Scientist: One target lysine, set in a strand among leucines and valines, meets both chains of this antibody Fv. The target is a winged helix-turn-helix domain-containing protein from Shewanella.

Target: MVDFKEGNVLILVDMKSGLVKFELSNSNLVFDRPCRLGRNELLLLITLFENLDIPLSRIELIKLCWEKKFVTDNTLSVSVSKLRKLLSIIDCHDDLKTINCYGYMLAPEVANYQKVTTDKVDLLVISKV

Starting VH and VL: VH: EVQLVESGAEVKKPGSSVKVSCKASGGGLRNYIITWVRQAPGQGLEWVGGFIPLVGIPNYAQKFQGRVTITADESTSTAYMELTSLTSEDTAVYYCARTELGFSPEDVPWGQGTLVTVSS VL: DIQLTQSPSSLSASVGDRVTITCQASQDIIKFLNWYQQKPGKAPNLLIYDASNLQTGVPSRFRGSGSGTDFTFTISSLQPEDIATYYCQQGWTMQWTFGQGTRLEIK

Predicted structure:
Amino acid sequence: MVDFKEGNVLILVDMKSGLVKFELSNSNLVFDRPCRLGRNELLLLITLFENLDIPLSRIELIKLCWEKKFVTDNTLSVSVSKLRKLLSIIDCHDDLKTINCYGYMLAPEVANYQKVTTDKVDLLVISKV
Amino acid sequence: EVQLVESGAEVKKPGSSVKVSCKASGGGLRNYIITWVRQAPGQGLEWVGGFIPLVGIPNYAQKFQGRVTITADESTSTAYMELTSLTSEDTAVYYCARTELGFSPEDVPWGQGTLVTVSS
Amino acid sequence: DIQLTQSPSSLSASVGDRVTITCQASQDIIKFLNWYQQKPGKAPNLLIYDASNLQTGVPSRFRGSGSGTDFTFTISSLQPEDIATYYCQQGWTMQWTFGQGTRLEIK
């Protein structure tokens, strides 16, 4: 687990392959391997990054991220747990909040989150000053 | 067809600084990783650092931390590497390279290299 | 840092010979190993990316294989113009690492 206190973390997301990797500025830390997420978890990650500080209902999240399938709330909960595990690598898992009886919200308190899209990957940038 | 053209050779004294430029023609820098690699005479390739203009994030090799600054001017499509507190051990050819952001480096143009000689 | 160990450090072979160079990574880098050719006085030139994919315009006599920690670069029939130093390079992270290089000469 990386203790990210100051600097930048880049999360590179390849939607086609499902690969996710972390790059840390001003650090020699290297992860053992890229993470791989399923398409639904990738869509969930991106959707949360695009809607910072906005609570999204379970129904909205299922509709946005599981468009062609009917899924249970348990399926969504498992996917959120996977994303929290991913964010815990950089100690940011608490920023992904459960909104009781409603849904979830990515609500950073200290770090600044930014999403930038290129023709190859989505870049998710997390900055702590 | 992107070409990276670096600035001319430099002769420097110990303790001084050098700033090497790398101009991209036929393409931009913004959506790429700009990487600097050096090669001392008769030696192998050594990564110095990299920079992502799109998000303004540098990453430097530990041995250069505190002595190197990599920047880019997107309006002129030019990247820069500045190395301070030079010693004779910094005598090398300095290459710039440009890679796409992503997992596979399908095209990696390189500059022609800039010889920096540090002698007293 | 990810260390890359190339073998051999130098090699002499005859035109038409099969040449093999190996690269071992200090940790699992999946397929993210590249092979570069550098001729004297020139910048490095990417030949093979992601262990086994030939760069556009690279002759088919060049081949790469491997995954995880063990990678192999092969020239199936050595040509005079293949005199160069060859480097493996990990591109899994932004902090590139190069092998020591293998200097290839023709007898």
């Amino acid at each position: 687990m990386v203790d990210f206190k100051e600097g930048n973390v880049l999360i590179l997301v390849d939607m086609k392959s499902g690969l996710v990797k972390f790059e840390l500025s001003n650090s020699n830390l290297v992860f053992d391997r890229p993470c791989r997420l399923g398409r639904n978890e990738l869509l969930l990650l991106i959707t949360l990054f695009e809607n910072l500080d906005i609570p999204l209902s379970r129904i909205e999240l299922i509709k946005l991220c599981w468009e062609k399938k009917f899924v249970t709330d348990n399926t969504l909960s498992v996917s959120v747990s996977k994303l929290r595990k991913l964010l815990s690598i950089i100690d940011c898992h608490d920023d992904l909040k459960t909104i009781n009886c409603y849904g979830y919200m990515l609500a950073p308190e200290v770090a600044n989150y930014q999403k930038v899209t290129t023709d190859k990957v989505d870049l998710l940038v997390i900055s702590k000053v | 067809e992107v070409q990276l053209v670096e600035s001319g050779a430099e002769v420097k004294k110990p303790g001084s600084s050098v700033k090497v430029s790398c101009k991209a023609s036929g393409g931009g820098l913004r959506n790429y990783i700009i990487t600097w690699v050096r090669q001392a005479p008769g030696q192998g390739l050594e990564w110095v650092g990299g920079f992502i203009p799109l998000v303004g994030i540098p990453n430097y090799a530990q041995k250069f931390q505190g002595r190197v600054t990599i920047t880019a001017d997107e309006s002129t499509s030019t990247a820069y590497m500045e190395l301070t507190s030079l010693t004779s051990e910094d005598t090398a050819v300095y290459y710039c390279a440009r890679t796409e952001l992503g997992f596979s480096p399908e095209d990696v143009p390189w500059g022609q290299g800039t010889l920096v000689t540090v002698s007293s | 840092d990810i260390q890359l160990t190339q073998s051999p450090s130098s090699l002499s072979a005859s035109v038409g010979d099969r040449v093999t160079i190996t690269c071992q990574a200090s940790q699992d880098i999946i397929k993210f190993l590249n092979w570069y050719q550098q001729k004297p006085g020139k910048a490095p030139n990417l030949l093979i990316y992601d262990a086994s994919n030939l760069q556009t315009g690279v002759p088919s006599r060049f081949r790469g294989s491997g995954s995880g920690t063990d990678f192999t670069f092969t020239i199936s029939s050595l040509q005079p113009e293949d005199i160069a130093t060859y480097y493996c390079q990990q591109g899994w992270t932004m902090q590139w690492t190069f092998g020591q290089g293998t200097r290839l000469e023709i007898k």

How does the antibody sit?

Colleague: Numbering each chain sequentially, VH Phe103 lies against that lysine, target Lys21, and nearby Leu12, Leu19 and Val20. VL Trp92 and Met94 make backbone hydrogen bonds to target Lys21 and Glu23. All structures and binding effects here are predicted, not measured.

Scientist: What happens with VH isoleucine 52 to phenylalanine and isoleucine 57 to threonine?

Colleague: The pair is predicted to be severely damaging. VH Ile52 grazes target Leu10, and Ile57 rests on target Asn8 and Leu10. The variant has no reliable placement, so its contacts cannot explain the loss.

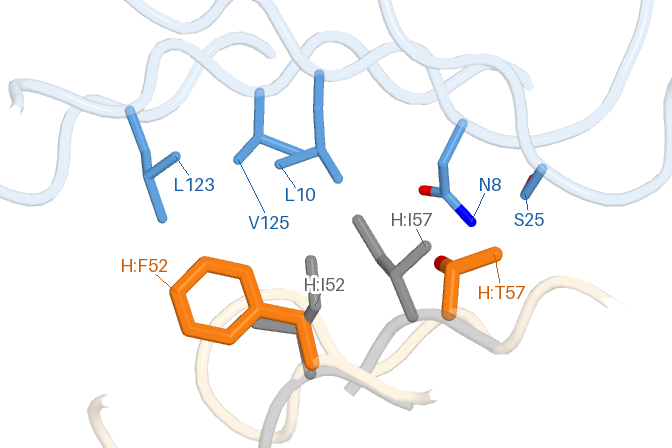
VH isoleucine 52 to phenylalanine and isoleucine 57 to threonine are overlaid on the parent pose, old side chains gray and new orange, with target Asn8 and Leu10 blue. In every panel, a dashed line is a polar contact in that particular model; only those that persist from model to model count as bonds in the text.

Scientist: And VH leucine 101 to arginine with VL aspartate 28 to asparagine?

Colleague: Also strongly damaging in prediction, leaving the pose uncertain. VH Leu101 brushes target Lys120, Val121 and Leu123, where a positive charge may be unwelcome, though the VL mutation could contribute.

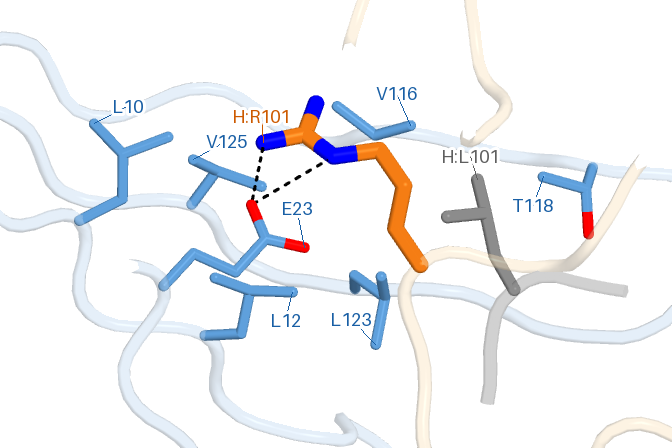
VH leucine 101 to arginine appears with target Leu12 and Leu123.

Scientist: What about VH leucine 54 to phenylalanine, with VL glycine 91 to histidine and methionine 94 to glutamate?

Colleague: Heavy damage is predicted, and no dependable pose emerges. VH Leu54 touches target Val116, while the VL positions border target Lys21 and Glu23. Crowding or repulsion between glutamates might be responsible.

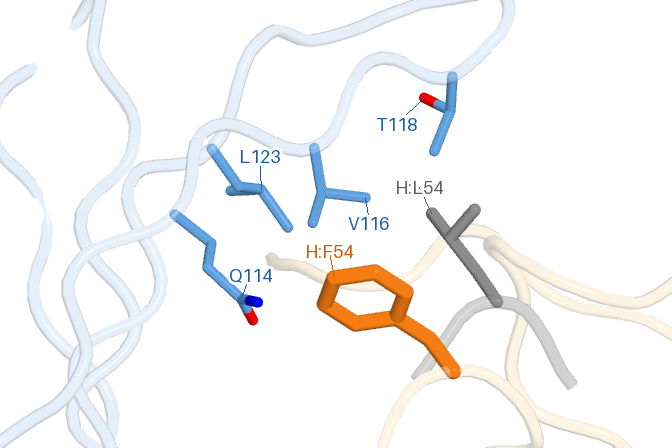
VH leucine 54 to phenylalanine is shown with target Gln114 and Val116.

Scientist: VH phenylalanine 103 to threonine, with VL tryptophan 92 to valine and methionine 94 to histidine?

Colleague: That is predicted to be very damaging, with no settled placement. It removes the rings covering target Leu19 and Phe31, probably sacrificing hydrophobic burial.

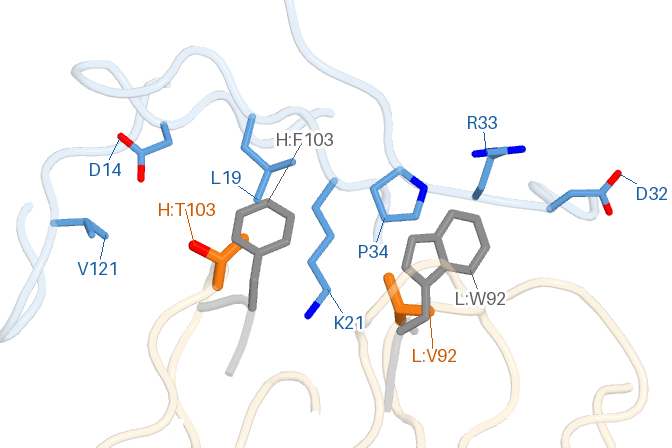
VH phenylalanine 103 to threonine and VL tryptophan 92 to valine appear with target Leu19, Lys21 and Pro34.

Scientist: How about VH glycine 102 to isoleucine, with VL tryptophan 92 to tyrosine and threonine 93 to asparagine?

Colleague: The prediction is again severely damaging, with the pose unresolved. Branched isoleucine may fit poorly beside target Lys21, and tyrosine may cover target Phe31 and Pro34 less well.

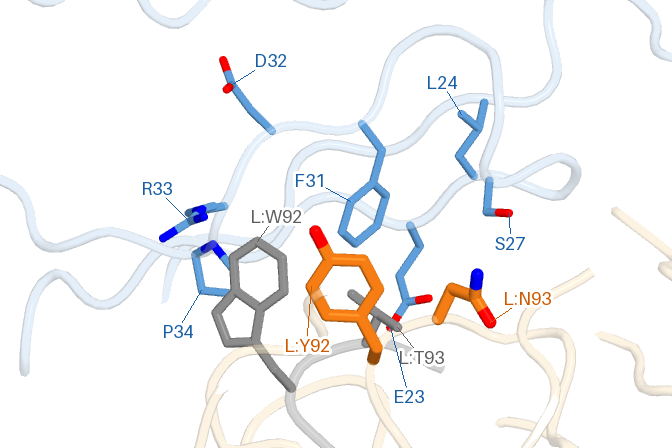
VL tryptophan 92 to tyrosine and threonine 93 to asparagine appear with target Glu23, Phe31 and Pro34.

Scientist: And VH isoleucine 57 to methionine with proline 105 to glutamine?

Colleague: This variant is predicted to be advantageous and becomes the parent sequence. Flexible methionine retains target Asn8 and Leu10 while reaching Glu23 and Ser25, and VH Pro58 gains a backbone hydrogen bond to that serine. VH position 105 has no persistent contact either way, but could influence loop shape.

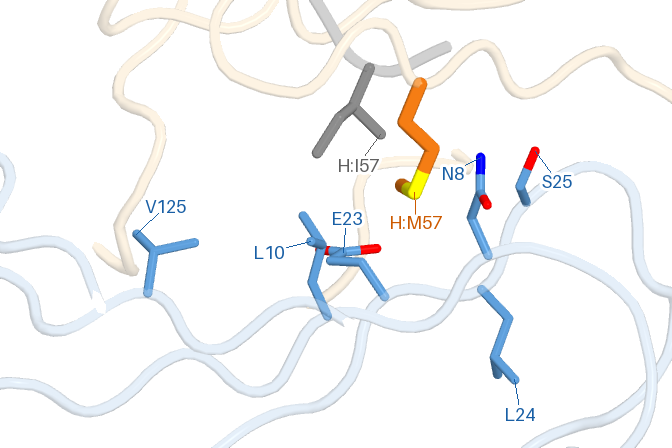
VH isoleucine 57 to methionine is shown with target Asn8, Leu10, Glu23 and Ser25.

Scientist: What of VH asparagine 59 to serine, glycine 102 to asparagine and phenylalanine 103 to methionine?

Colleague: They are predicted to be tolerated, with little net change, so the parent sequence stays. VH Ser59 bonds to the backbone of target Ser25 instead of Leu24. VH Asn102 preserves glycine's backbone bond to target Lys21, and VH Met103 still covers target Leu19 and Lys21.

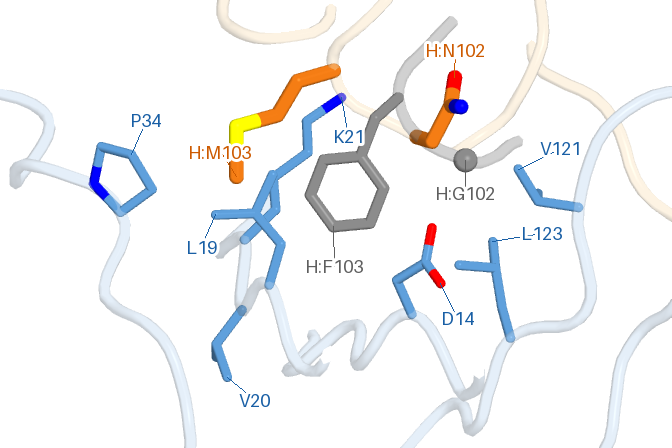
VH glycine 102 to asparagine and phenylalanine 103 to methionine appear with target Leu19, Lys21 and Val121.

Scientist: VH tyrosine 32 to methionine and phenylalanine 103 to tyrosine, with VL aspartate 28 to serine?

Colleague: These are predicted to be damaging. VH Tyr103 adds hydrogen bonds to the backbone of target Leu12, Asp14 and Leu19, which may not repay burying a hydroxyl. VL position 28 also loses target Pro34, while VH position 32 still lacks a lasting contact.

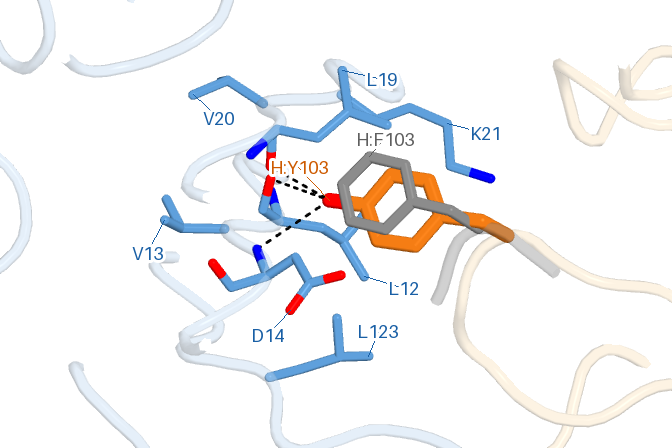
VH phenylalanine 103 to tyrosine is shown with target Leu12, Asp14 and Leu19.

Scientist: And VH arginine 30 to glutamine, glycine 102 to tryptophan and phenylalanine 103 to methionine?

Colleague: The combination is predicted to be highly damaging. VH Trp102 takes over much of phenylalanine's patch, leaving Met103 only target Lys21, so its bulk may displace its neighbour. VH position 30 loses a faint contact with target Gln114.

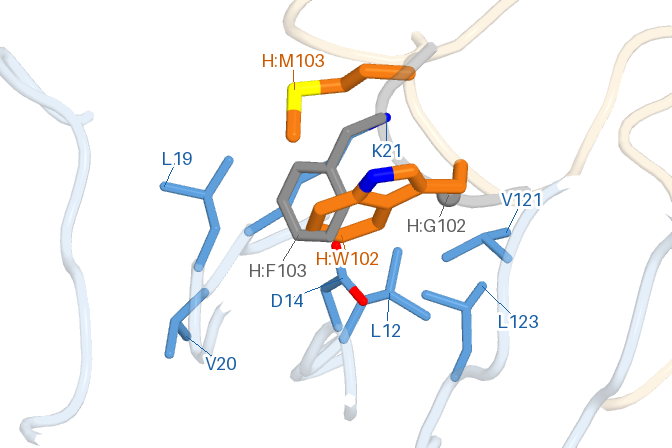
VH glycine 102 to tryptophan and phenylalanine 103 to methionine appear with target Leu12, Leu19 and Lys21.

Scientist: What about VH tyrosine 32 to alanine, asparagine 59 to glutamate and phenylalanine 103 to methionine?

Colleague: Severe damage is expected, with no trustworthy pose. VH Met103 occurs in a tolerated variant, so suspicion falls on losing VH Tyr32 or placing an acid near the backbone of target Leu24.

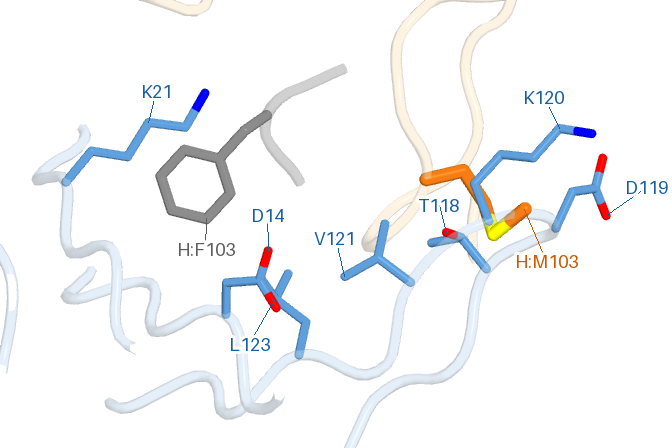
VH phenylalanine 103 to methionine is overlaid on the parent pose with target Asp14, Lys21 and Leu123.

Scientist: VH methionine 57 to alanine and glutamate 100 to leucine, with VL isoleucine 30 to serine?

Colleague: Together they are predicted to be advantageous, and all enter the parent sequence. VH position 100 moves from target Lys120 to Val121, a plausible hydrophobic match for leucine. The gain comes although VH Ala57 only grazes target Leu10 and VL Ser30 loses target Leu19.

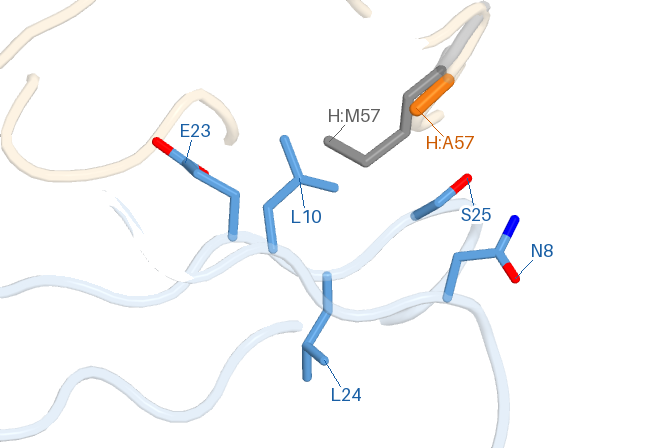
VH methionine 57 to alanine is shown with target Asn8 and Leu10.

Scientist: How about VH leucine 54 to tyrosine and aspartate 107 to tryptophan, with VL glutamine 95 to lysine?

Colleague: This is predicted to be strongly damaging. VH Tyr54 gains a hydrogen bond to target Gln114, but VH position 107 loses its salt bridge to target Lys120, and VL position 95 its bond to the backbone of target Leu24. Those losses probably dominate.

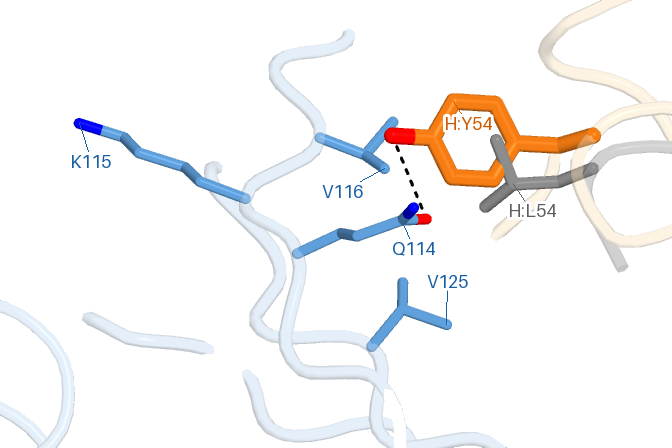
VH leucine 54 to tyrosine appears with target Gln114 and Val116.

Scientist: And VH proline 58 to alanine and asparagine 59 to arginine, with VL serine 30 to isoleucine?

Colleague: The predicted effect is advantageous, making this the parent sequence. VH Ala58 forms a backbone bond to target Ser25, which proline only brushes in the preceding parent. VH Arg59 keeps the bond to target Leu24 and also lies against it, while VL Ile30 regains target Leu19. Any of these may help.

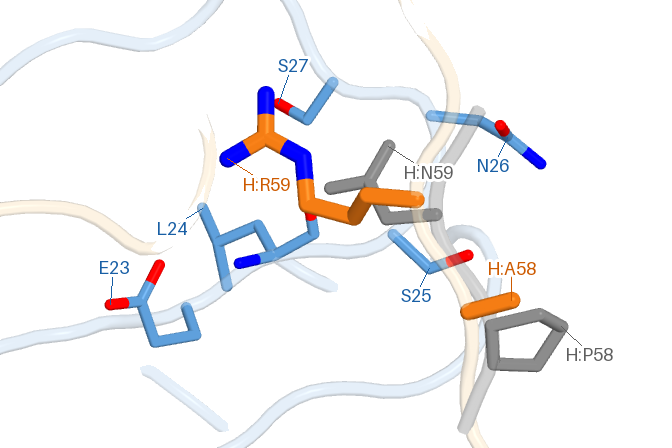
VH proline 58 to alanine and asparagine 59 to arginine appear with target Leu24 and Ser25.

Scientist: VH leucine 101 to tyrosine, glycine 102 to aspartate and glutamate 106 to valine?

Colleague: They are predicted to be very damaging, with no convincing placement. Valine cannot keep the salt bridge to target Lys120. The other mutations may disturb leucine's fit against target Leu12 and Leu123 and glycine's bond to Lys21.

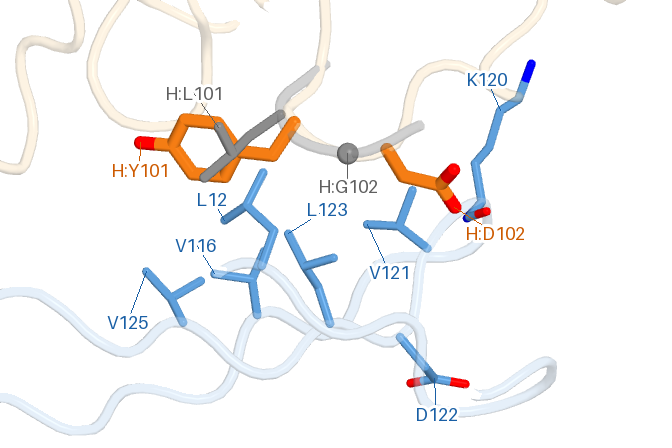
VH leucine 101 to tyrosine and glycine 102 to aspartate are overlaid on the parent pose with target Leu12 and Leu123.

Scientist: What of VH arginine 59 to asparagine and leucine 100 to glutamate, with VL threonine 93 to aspartate?

Colleague: That variant is predicted to be severely damaging. The pose shifts: VH Asn59 bonds to target Ser25 instead of Leu24, VH Glu100 trades target Val121 for a hydrogen bond to Thr118, and VH Asp107 loses its salt bridge. VL Asp93, like threonine, skims target Glu23 and may repel it.

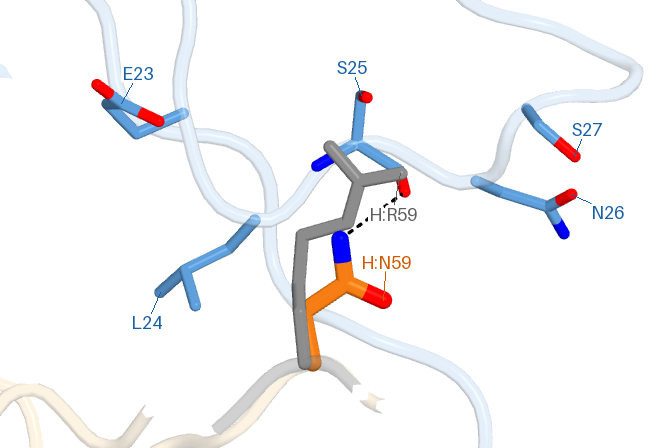
VH arginine 59 to asparagine is shown with target Leu24 and Ser25.

Scientist: Which design is best overall?

Colleague: The one carrying VH Ala57, Ala58, Arg59, Leu100 and Gln105, with VL back at its starting sequence. It is predicted to be far better than the start, with a confidently modelled interface.

Its sequences: VH: EVQLVESGAEVKKPGSSVKVSCKASGGGLRNYIITWVRQAPGQGLEWVGGFIPLVGAARYAQKFQGRVTITADESTSTAYMELTSLTSEDTAVYYCARTLLGFSQEDVPWGQGTLVTVSS VL: DIQLTQSPSSLSASVGDRVTITCQASQDIIKFLNWYQQKPGKAPNLLIYDASNLQTGVPSRFRGSGSGTDFTFTISSLQPEDIATYYCQQGWTMQWTFGQGTRLEIK

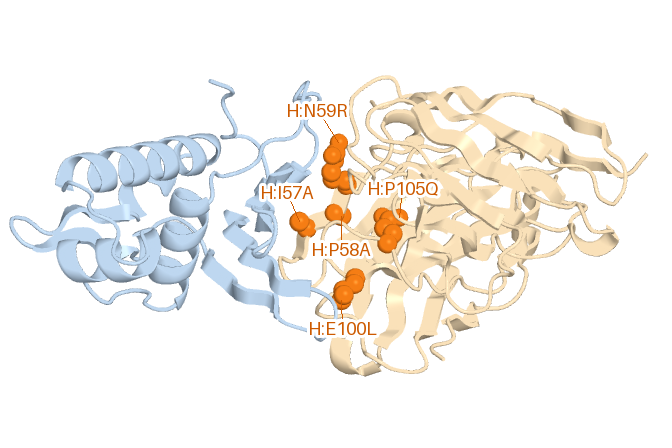
The whole complex shows the target pale blue, the binder pale orange and side chains differing from the start as orange spheres.

Scientist: So what does this target want?

Colleague: The predictions favor hydrophobic VH Leu100, Leu101 and Phe103 over the target patch of Leu12, Leu19, Val121 and Leu123, flanked by VL Ile30, with acidic VH Glu106 and Asp107 beside target Lys120. They favor hydrogen bonds involving backbone along target Lys21 to Ser25, from VH Ala58, Arg59 and Gly102 and VL Trp92 and Met94. VH position 57 can be small.

They disfavor bulky or acidic residues at VH 102, polar replacements at VH 101 and 103, and losing VL Trp92 or the salt bridges. Because every variant combines mutations, these single-position preferences remain inferences.